The target is the translation initiation inhibitor YjgF from Acetobacter, possibly a single domain of it: MTQKQQADRALVKQHTPHLKHITGGFVLSGITAPHIKGLDMAEQCRAALEQGVELLAKQGHALHDVTHILCTVADAENFPSCFPVFRQFFPSISPTMTLMWLKDAPSSQPKIIFELVVQEEMLEAQEEDYAF

The starting binder is an antibody Fv: VH: EVQLQESGPSLVKPSQTLSLTCSVTGDSSSWNQWSWIRKFPGNKLEYMGYIFQGDITYYHPSLKSRISITRDTSKNQHYLQLSSVTTEDTATYYCANFFTDYWGEGTLVTVSA VL: DIVLTQSPATLSVTPGDSVSLSCRASQSVSDYLHWYQQKSHESPRLLIKYASESASGIPSRFSGSGSGTDFTLSINSVETEDFGMYFCQQERSVSYTFGGGTKLEIK

Co-folded model of the target and the binder:
């Protein structure tokens, strides 16, 4: 397997939704718009969060249970167009947020990728249990 | 409850830099989005720009070369600087918490020789 | 920038009248259109968010409709405290803009 093939597989996993259990909760990773072609930053942000709602519901949860969000952003210039989307999905509760910026991301990649953390206990989770 | 209060000079001379402070109380949001908006004589509103978590800023293109929005998290304060002012910058200046729909009381700034 | 054109510029009414205020966008803003009220010597107050959702604590006589480019704020049975300026605002683009406003005044 070439170095490029290994990098391509890592990119696919990064963009495919998956769940990891942690102490006191879980992490949903790889949440993106299911279809990105022709969608701008705000549209991809909305579609990704709508997918997050569906995935949380399969776990018996909702967005108000989310305690932390990791946003990986590939289109920094247009990121502010996500703000009314964030306000619409999180009107009363503001989870903590970490922003990661991708430089030189190809246009074929999602403009924004979410990880949603649900941690019902306020204790710090063990590092060995995270699938980041 | 979020409370915002603008402070700074009410009179600035042309070509000087206008500097305003927004003092914020009661906001515990980690997202900390703070905006500056101004209202001109004649009731026209202009969204000047904002600062967001991690010091991400946006500035309206017409102001881009003259505006700076910064923050001091230790003081819960956000700052507006507008350089090279003219009489056309005379306006009431508001700070706002974009996320919670709270606005400061506004402060009138007159640019006059 | 997306231009928001509000009409009429001034609307003179008697308390108890029902009125509609228009906001037209130069390009689609989807439902990312908000309405603010500003009374004399006060800060703006959010009335309607996302075209049609009432903000917290807003009287039911205020309602919003529309999507895309054409939006309406309706006030059923205007009360004396409703007189003042009304602005629409869009957040569809990163360059947020306001309309020019409609002044609601007593006839």
């Amino acid at each position: 397997m070439t170095q490029k093939q290994q990098a391509d597989r890592a990119l696919v996993k990064q963009h495919t939704p998956h769940l990891k259990h942690i102490t006191g909760g879980f992490v949903l990773s790889g949440i993106t718009a299911p279809h990105i072609k022709g969608l701008d930053m705000a549209e991809q942000c909305r579609a990704a969060l709508e997918q997050g709602v569906e995935l949380l519901a399969k776990q018996g949860h909702a967005l108000h249970d989310v305690t932390h969000i990791l946003c990986t952003v590939a289109d920094a210039e247009n990121f502010p167009s996500c703000f009314p989307v964030f306000r619409q999905f999180f009107p009363s509760i503001s989870p903590t947020m970490t922003l990661m910026w991708l430089k030189d991301a190809p246009s074929s990649q999602p403009k924004i990728i979410f990880e949603l953390v649900v941690q019902e206990e306020m204790l710090e989770a063990q590092e060995e249990d995270y699938a980041f | 409850e979020v409370q915002l209060q603008e402070s700074g000079p009410s009179l600035v001379k042309p070509s000087q830099t206008l500097s305003l402070t927004c003092s914020v109380t009661g906001d515990s949001s980690s997202w900390n989005q703070w905006s500056w908006i101004r209202k001109f004589p004649g009731n026209k509103l202009e969204y000047m720009g904002y600062i967001f978590q991690g010091d991400i800023t946006y500035y309206h293109p017409s102001l881009k070369s003259r505006i700076s929005i910064t923050r001091d998290t230790s003081k819960n304060q956000h700052y507006l600087q507008l350089s090279s002012v003219t009489t056309e910058d005379t306006a009431t200046y508001y700070c706002a918490n974009f996320f919670t729909d709270y606005w400061g009381e506004g402060t009138l700034v007159t640019v006059s020789a | 920038d997306i231009v928001l054109t509000q009409s009429p510029a001034t609307l003179s009414v008697t308390p108890g009248d029902s009125v509609s205020l228009s906001c037209r966008a130069s390009q689609s803003v989807s439902d990312y259109l908000h309405w603010y009220q500003q009374k004399s010597h006060e800060s703006p107050r959010l009335l309607i968010k996302y075209a049609s959702e009432s903000a917290s604590g807003i009287p039911s006589r205020f309602s919003g409709s529309g999507s895309g480019t054409d939006f309406t704020l309706s006030i059923n049975s205007v009360e004396t405290e409703d007189f003042g300026m009304y602005f629409c605002q869009q957040e569809r683009s990163v360059s947020y803009t306001f309309g020019g406003g409609t002044k609601l005044e007593i006839k």

Binder residues are marked HC (heavy chain) or LC (light chain) and numbered sequentially along each chain; unmarked residues belong to the target. Nothing was tested at the bench, so all structures and binding effects here are computed predictions.

The site centered on a helical stretch from F79 to Q88. The heavy chain covered a hydrophobic surface formed by F83 and F86, the loop residues F90 and P95, and the strand residues I69, M97 and W101. The light chain lay over P84 and reached the charged D40, E43 and R46. Both chains met R87. Each round altered the reference, meaning the best design up to that point.

Round 1 made the substitution HC F98L, which was predicted to stabilize the complex. In CDR-H3, the phenylalanine had rested against R87 and hydrogen-bonded to it through its own backbone. Leucine kept the nonpolar contact without that bond, while HC Q33 gained a hydrogen bond to R87. The smaller side chain may have let the arginine settle among its polar partners. This design became the reference.

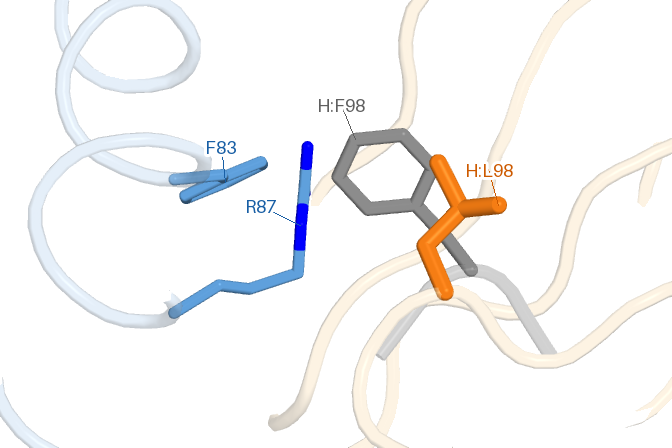
HC F98L near target F83 and R87, with the old side chain in gray, the new one in orange and target residues in blue. Throughout, dashed lines are the polar contacts of just the one model drawn; a bond that most other predictions lack is treated as absent in the text.

HC F99Y, in round 2, was predicted to be harmless but no improvement. The phenylalanine had touched both F86 and R87, whereas tyrosine touched only R87, and its hydroxyl made no new bond. The position seemed to tolerate either ring, and the reference stayed as it was.

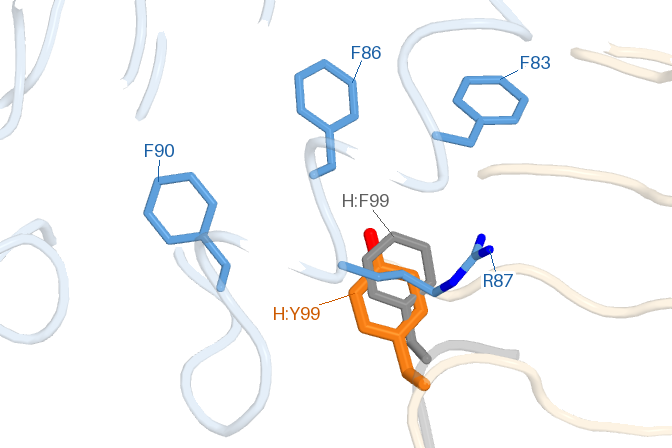
HC F99Y with target F83, F86, R87 and F90.

Round 3 tried LC Y32K and was predicted to destabilize the complex severely. This CDR-L1 tyrosine had hydrogen-bonded to R46 while its ring covered P84 and V85. With lysine, no reliable binding arrangement emerged. Losing the flat ring and placing a positive charge near an arginine are both plausible causes.

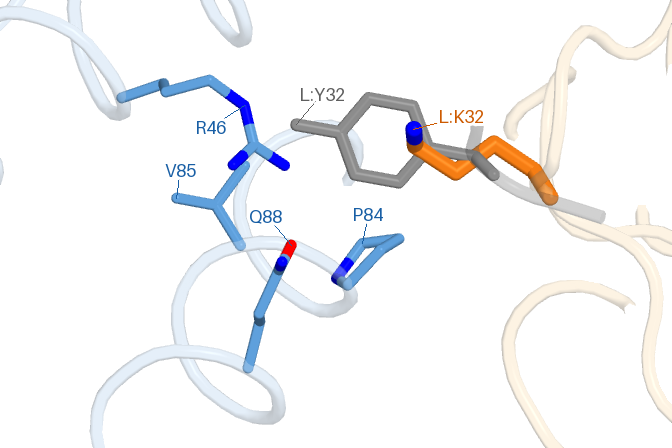
LC Y32K with target R46, P84, V85 and Q88.

In round 4, HC F52R was predicted to be very harmful. The CDR-H2 phenylalanine had nestled against F83 and M97, and the arginine variant could not be placed on the target with any certainty. A charged group is costly to bury, which probably made it a poor match for this greasy patch.

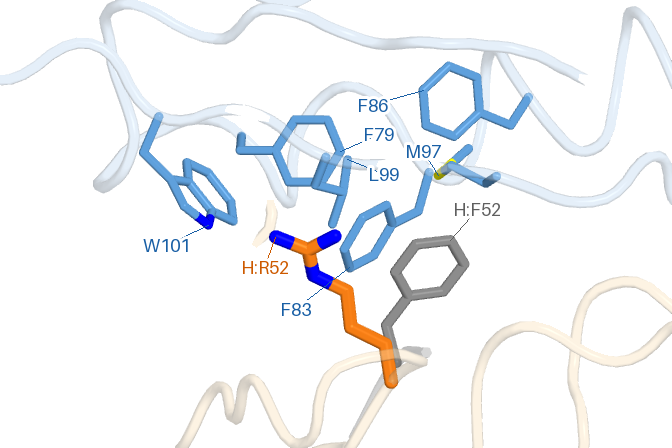
HC F52R, laid onto the earlier design's pose, with target F79, F83, F86, M97, L99 and W101.

Round 5 combined HC L98Y + LC D31L, and the pair was predicted to destabilize the complex greatly. Tyrosine only grazed R87, where leucine had made solid contact, and the HC Q33 bond to R87 vanished. In CDR-L1, LC D31 had formed a salt bridge with R46 in the reference, but its replacement found no lasting partner. R87 picked up bonds to HC D101 and LC H34, evidently without making up the loss. The harm could not be assigned to either substitution alone.

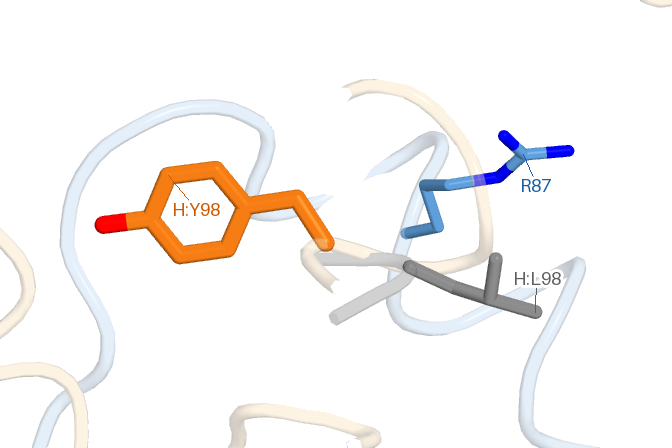
HC L98Y with target R87.

For HC S29V + HC F52L, round 6, the prediction was again severe destabilization. The CDR-H1 serine had only brushed S94, while HC F52 had lain against F83 and M97. The variant had no dependable pose. Leucine may be too small to stand in for the ring, although valine could also have disturbed the shape of its own loop.

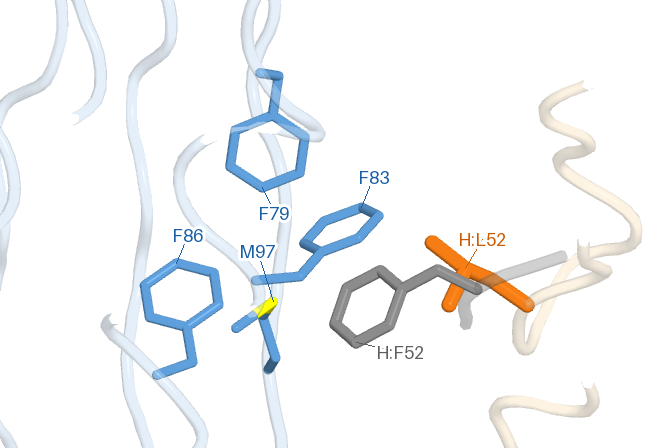
HC F52L, laid onto the earlier design's pose, with target F79, F83, F86 and M97.

Round 7 paired HC W31F + LC D31N and was predicted to be harmful. The CDR-H1 tryptophan had spread across I69, F86, F90, S94, P95 and M97 and hydrogen-bonded to the P95 backbone. Phenylalanine, smaller and lacking a hydrogen-bond donor, retained only F86, F90 and M97. The neutral asparagine gave up the salt bridge to R46 and merely skimmed Q88. Either loss could have mattered.

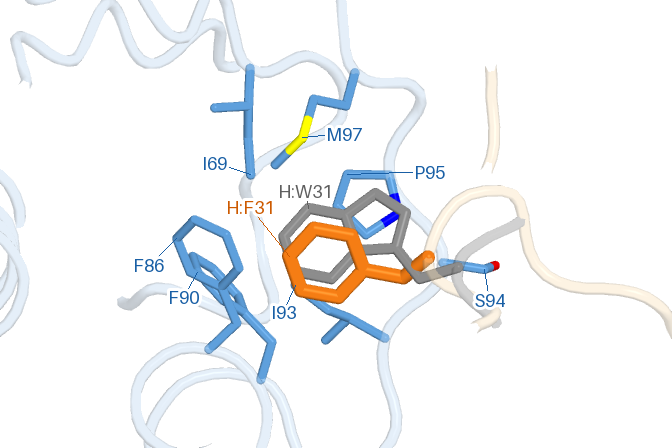
HC W31F with target I69, F86, F90, I93, S94, P95 and M97.

Round 8 took HC W31F by itself, and it too was predicted to destabilize the complex. This time the phenylalanine made no steady contact with the target, and the neighboring HC S30 lost its bond to the S94 backbone. The ring's placement thus differed between the two variants, but removing the tryptophan was enough to do harm. Its breadth and its indole NH probably help hold this loop against the target.

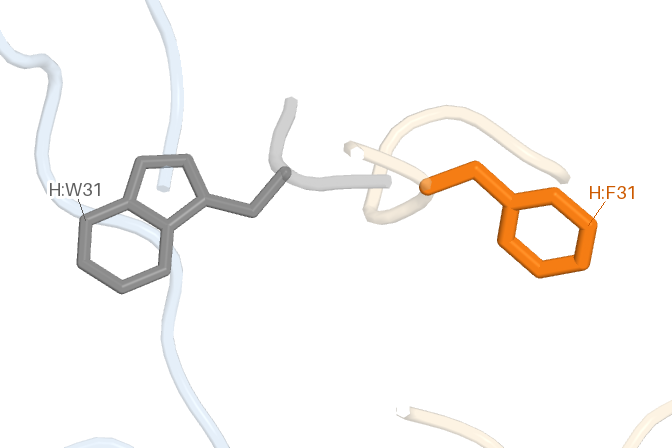
HC W31F, with the old binder laid onto the new pose and no target residue near enough to be drawn.

In round 9, LC Y50F + LC E91D was predicted to be helpful. The CDR-L2 tyrosine had touched Q88 and hydrogen-bonded to the backbone of P84 and Q88. Phenylalanine gave up those bonds and lay against both R87 and Q88. In CDR-L3, the shorter aspartate preserved the glutamate's contact with P84 and its salt bridge to R87, and LC Y32 gained a hydrogen bond to Q88. The light chain may have fitted the helix more closely, though neither substitution could be credited separately. Both were carried forward in the new reference.

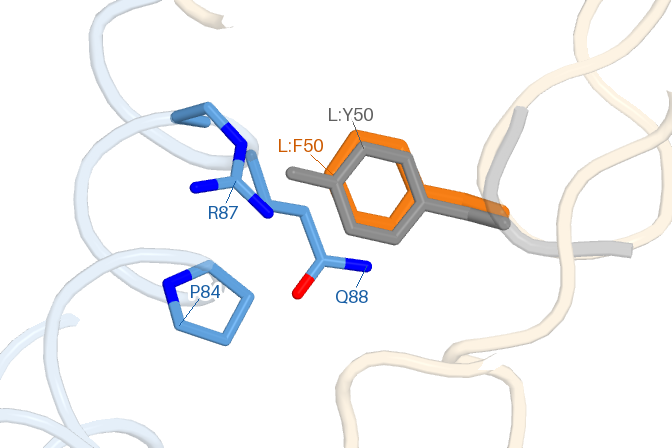
LC Y50F with target P84, R87 and Q88.

Round 10 brought HC W31N, predicted to be strongly destabilizing. Of the broad surface that tryptophan had covered, asparagine kept just a faint touch on S94, and the bond to the P95 backbone was gone. Asparagine can donate hydrogen bonds, so a donor alone appeared insufficient without a large nonpolar face.

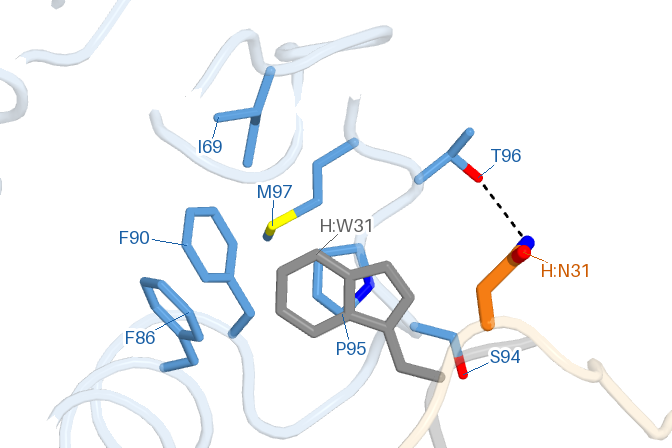
HC W31N with target I69, F86, F90, S94, P95, T96 and M97.

The substitutions of round 11, HC Q33I + HC F99Y, were predicted to be harmful together. Isoleucine kept the glutamine's contact with F83 but could not hydrogen-bond to R87, and HC L98 also lost touch with that arginine. Tyrosine held on to F86 and R87 and added bonds to the backbone of F90 and I93. Since HC F99Y had been neutral on an earlier reference, suspicion fell on the loss of the glutamine, although that was never tested alone.

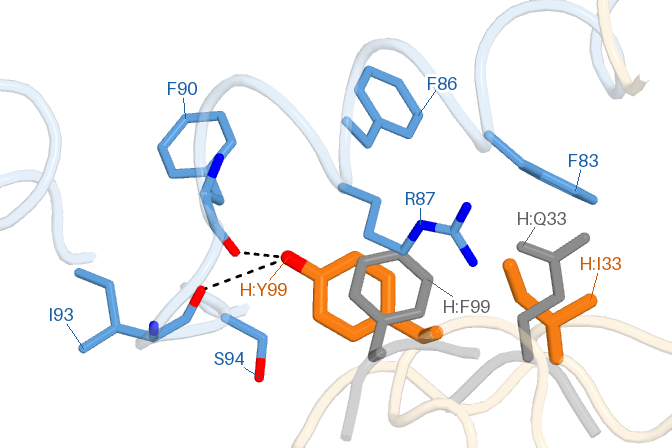
HC F99Y and HC Q33I with target F83, F86, R87, F90, I93 and S94.

A large loss of stability was predicted for round 12, HC F99L + LC F50Q. Leucine touched F83 instead of F86 and R87. Glutamine hydrogen-bonded to Q88 but lacked the ring's contact with R87. The arginine thereby lost an aromatic neighbor from each chain, which may explain the result without showing which mattered more.

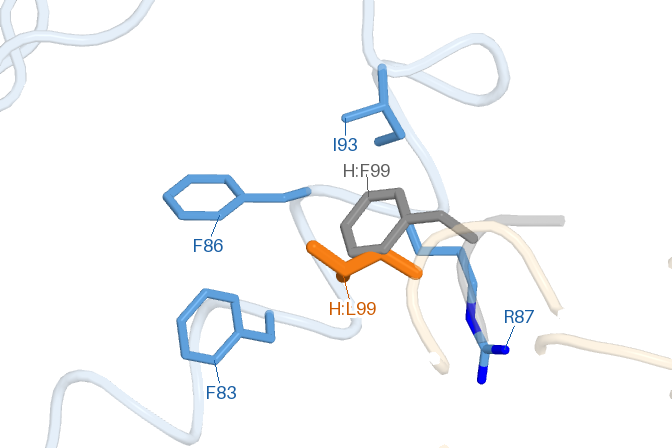
HC F99L with target F83, F86, R87 and I93.

Round 13 introduced HC I56L + HC F99H and was predicted to destabilize the complex. The CDR-H2 isoleucine had reached F79, F83 and W101, while leucine reached only F79. Histidine kept the contacts with F86 and R87 and added a bond to the F90 backbone. Thinner hydrophobic coverage is one possible cause, and the more polar ring is another. As in round 11, extra backbone bonding did not bring a better design.

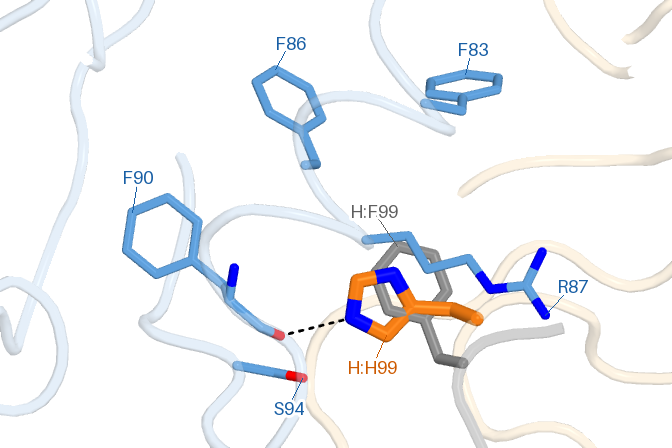
HC F99H with target F83, F86, R87, F90 and S94.

HC L98Q + LC Y96Q, in round 14, was predicted to be very harmful. The heavy-chain glutamine hardly reached R87, against which leucine had rested. The CDR-L3 tyrosine had only lightly touched F83, P84 and R87, and its replacement had no steady contact. HC Q33 also came away from F83. These modest changes did not fully explain so large an effect.

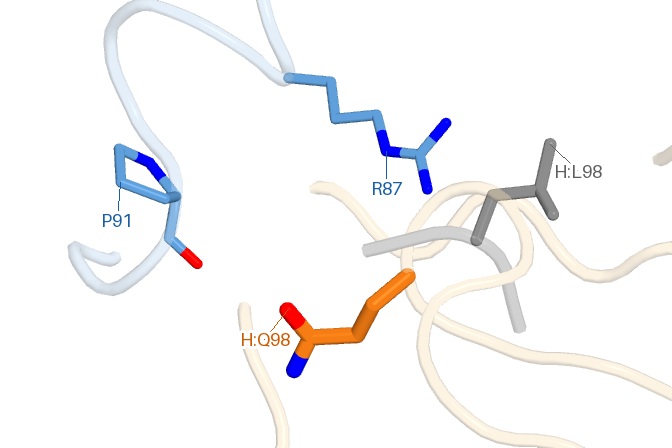
HC L98Q with target R87 and P91.

Round 15 tested LC D31N alone, and the substitution was predicted to be harmful. Aspartate had formed a salt bridge with R46 and a hydrogen bond with Q88. Asparagine made neither, and LC Y32 lost its own bond to Q88. Because the two side chains are nearly the same shape, the negative charge was probably what counted.

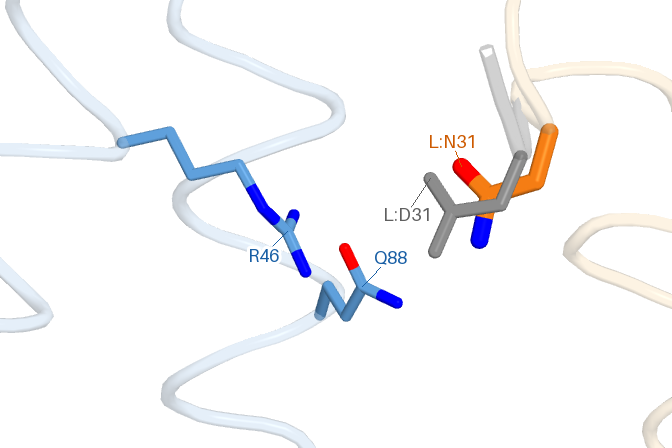
LC D31N with target R46 and Q88.

In round 16, HC F52Y + LC R92E was predicted to destabilize the complex severely. The phenylalanine had sat against F83 and M97, and the CDR-L3 arginine had formed salt bridges with D40 and E43. No trustworthy pose was found for the variant. Glutamate would be expected to repel those acids, and the tyrosine hydroxyl may have been unwelcome in a nonpolar patch, but the two effects were not separated.

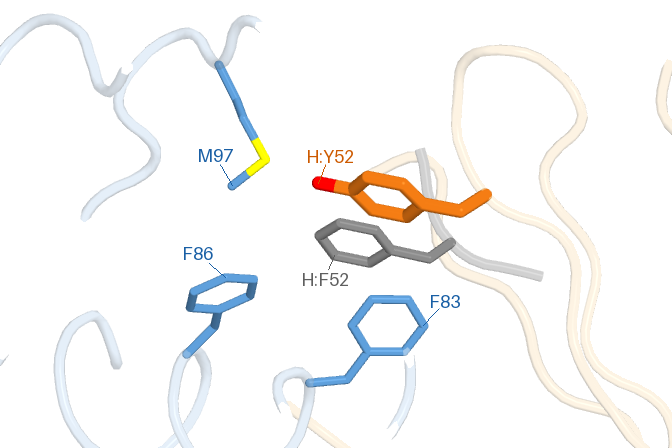
HC F52Y, laid onto the earlier design's pose, with target F83, F86 and M97.

The best design overall was the reference from round 9, carrying HC F98L + LC Y50F + LC E91D. It was predicted to form a far more stable complex than the starting antibody, with a confidently modelled interface.

Its sequence is: VH: EVQLQESGPSLVKPSQTLSLTCSVTGDSSSWNQWSWIRKFPGNKLEYMGYIFQGDITYYHPSLKSRISITRDTSKNQHYLQLSSVTTEDTATYYCANLFTDYWGEGTLVTVSA VL: DIVLTQSPATLSVTPGDSVSLSCRASQSVSDYLHWYQQKSHESPRLLIKFASESASGIPSRFSGSGSGTDFTLSINSVETEDFGMYFCQQDRSVSYTFGGGTKLEIK

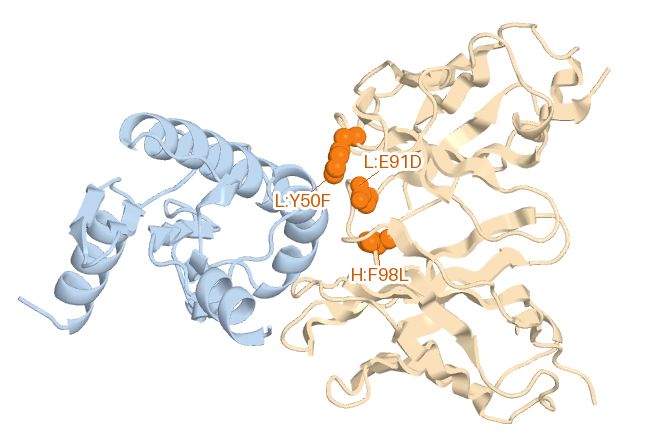
The whole final complex, with the target in pale blue, the binder in pale orange and the side chains that differ from the start as orange spheres.

For this target, the predictions favor broad nonpolar coverage from the heavy chain. HC 31 wants tryptophan, spanning F86, F90 and M97 and bonding to the P95 backbone. HC 52 did best as phenylalanine against F83 and M97, with isoleucine at HC 56 extending the coverage to F79 and W101. Around R87, they favor leucine at HC 98, phenylalanine or tyrosine at HC 99 and a hydrogen-bonding glutamine at HC 33, together with the pairing of phenylalanine at LC 50 and aspartate at LC 91. Along the charged edge, they favor aspartate at LC 31 and tyrosine at LC 32 facing R46 and Q88, and arginine at LC 92 facing D40 and E43, though the evidence for several positions comes only from paired substitutions. They argue against shrinking the tryptophan, burying charge in the hydrophobic patch, removing the acid beside R46, and setting like charges opposite each other.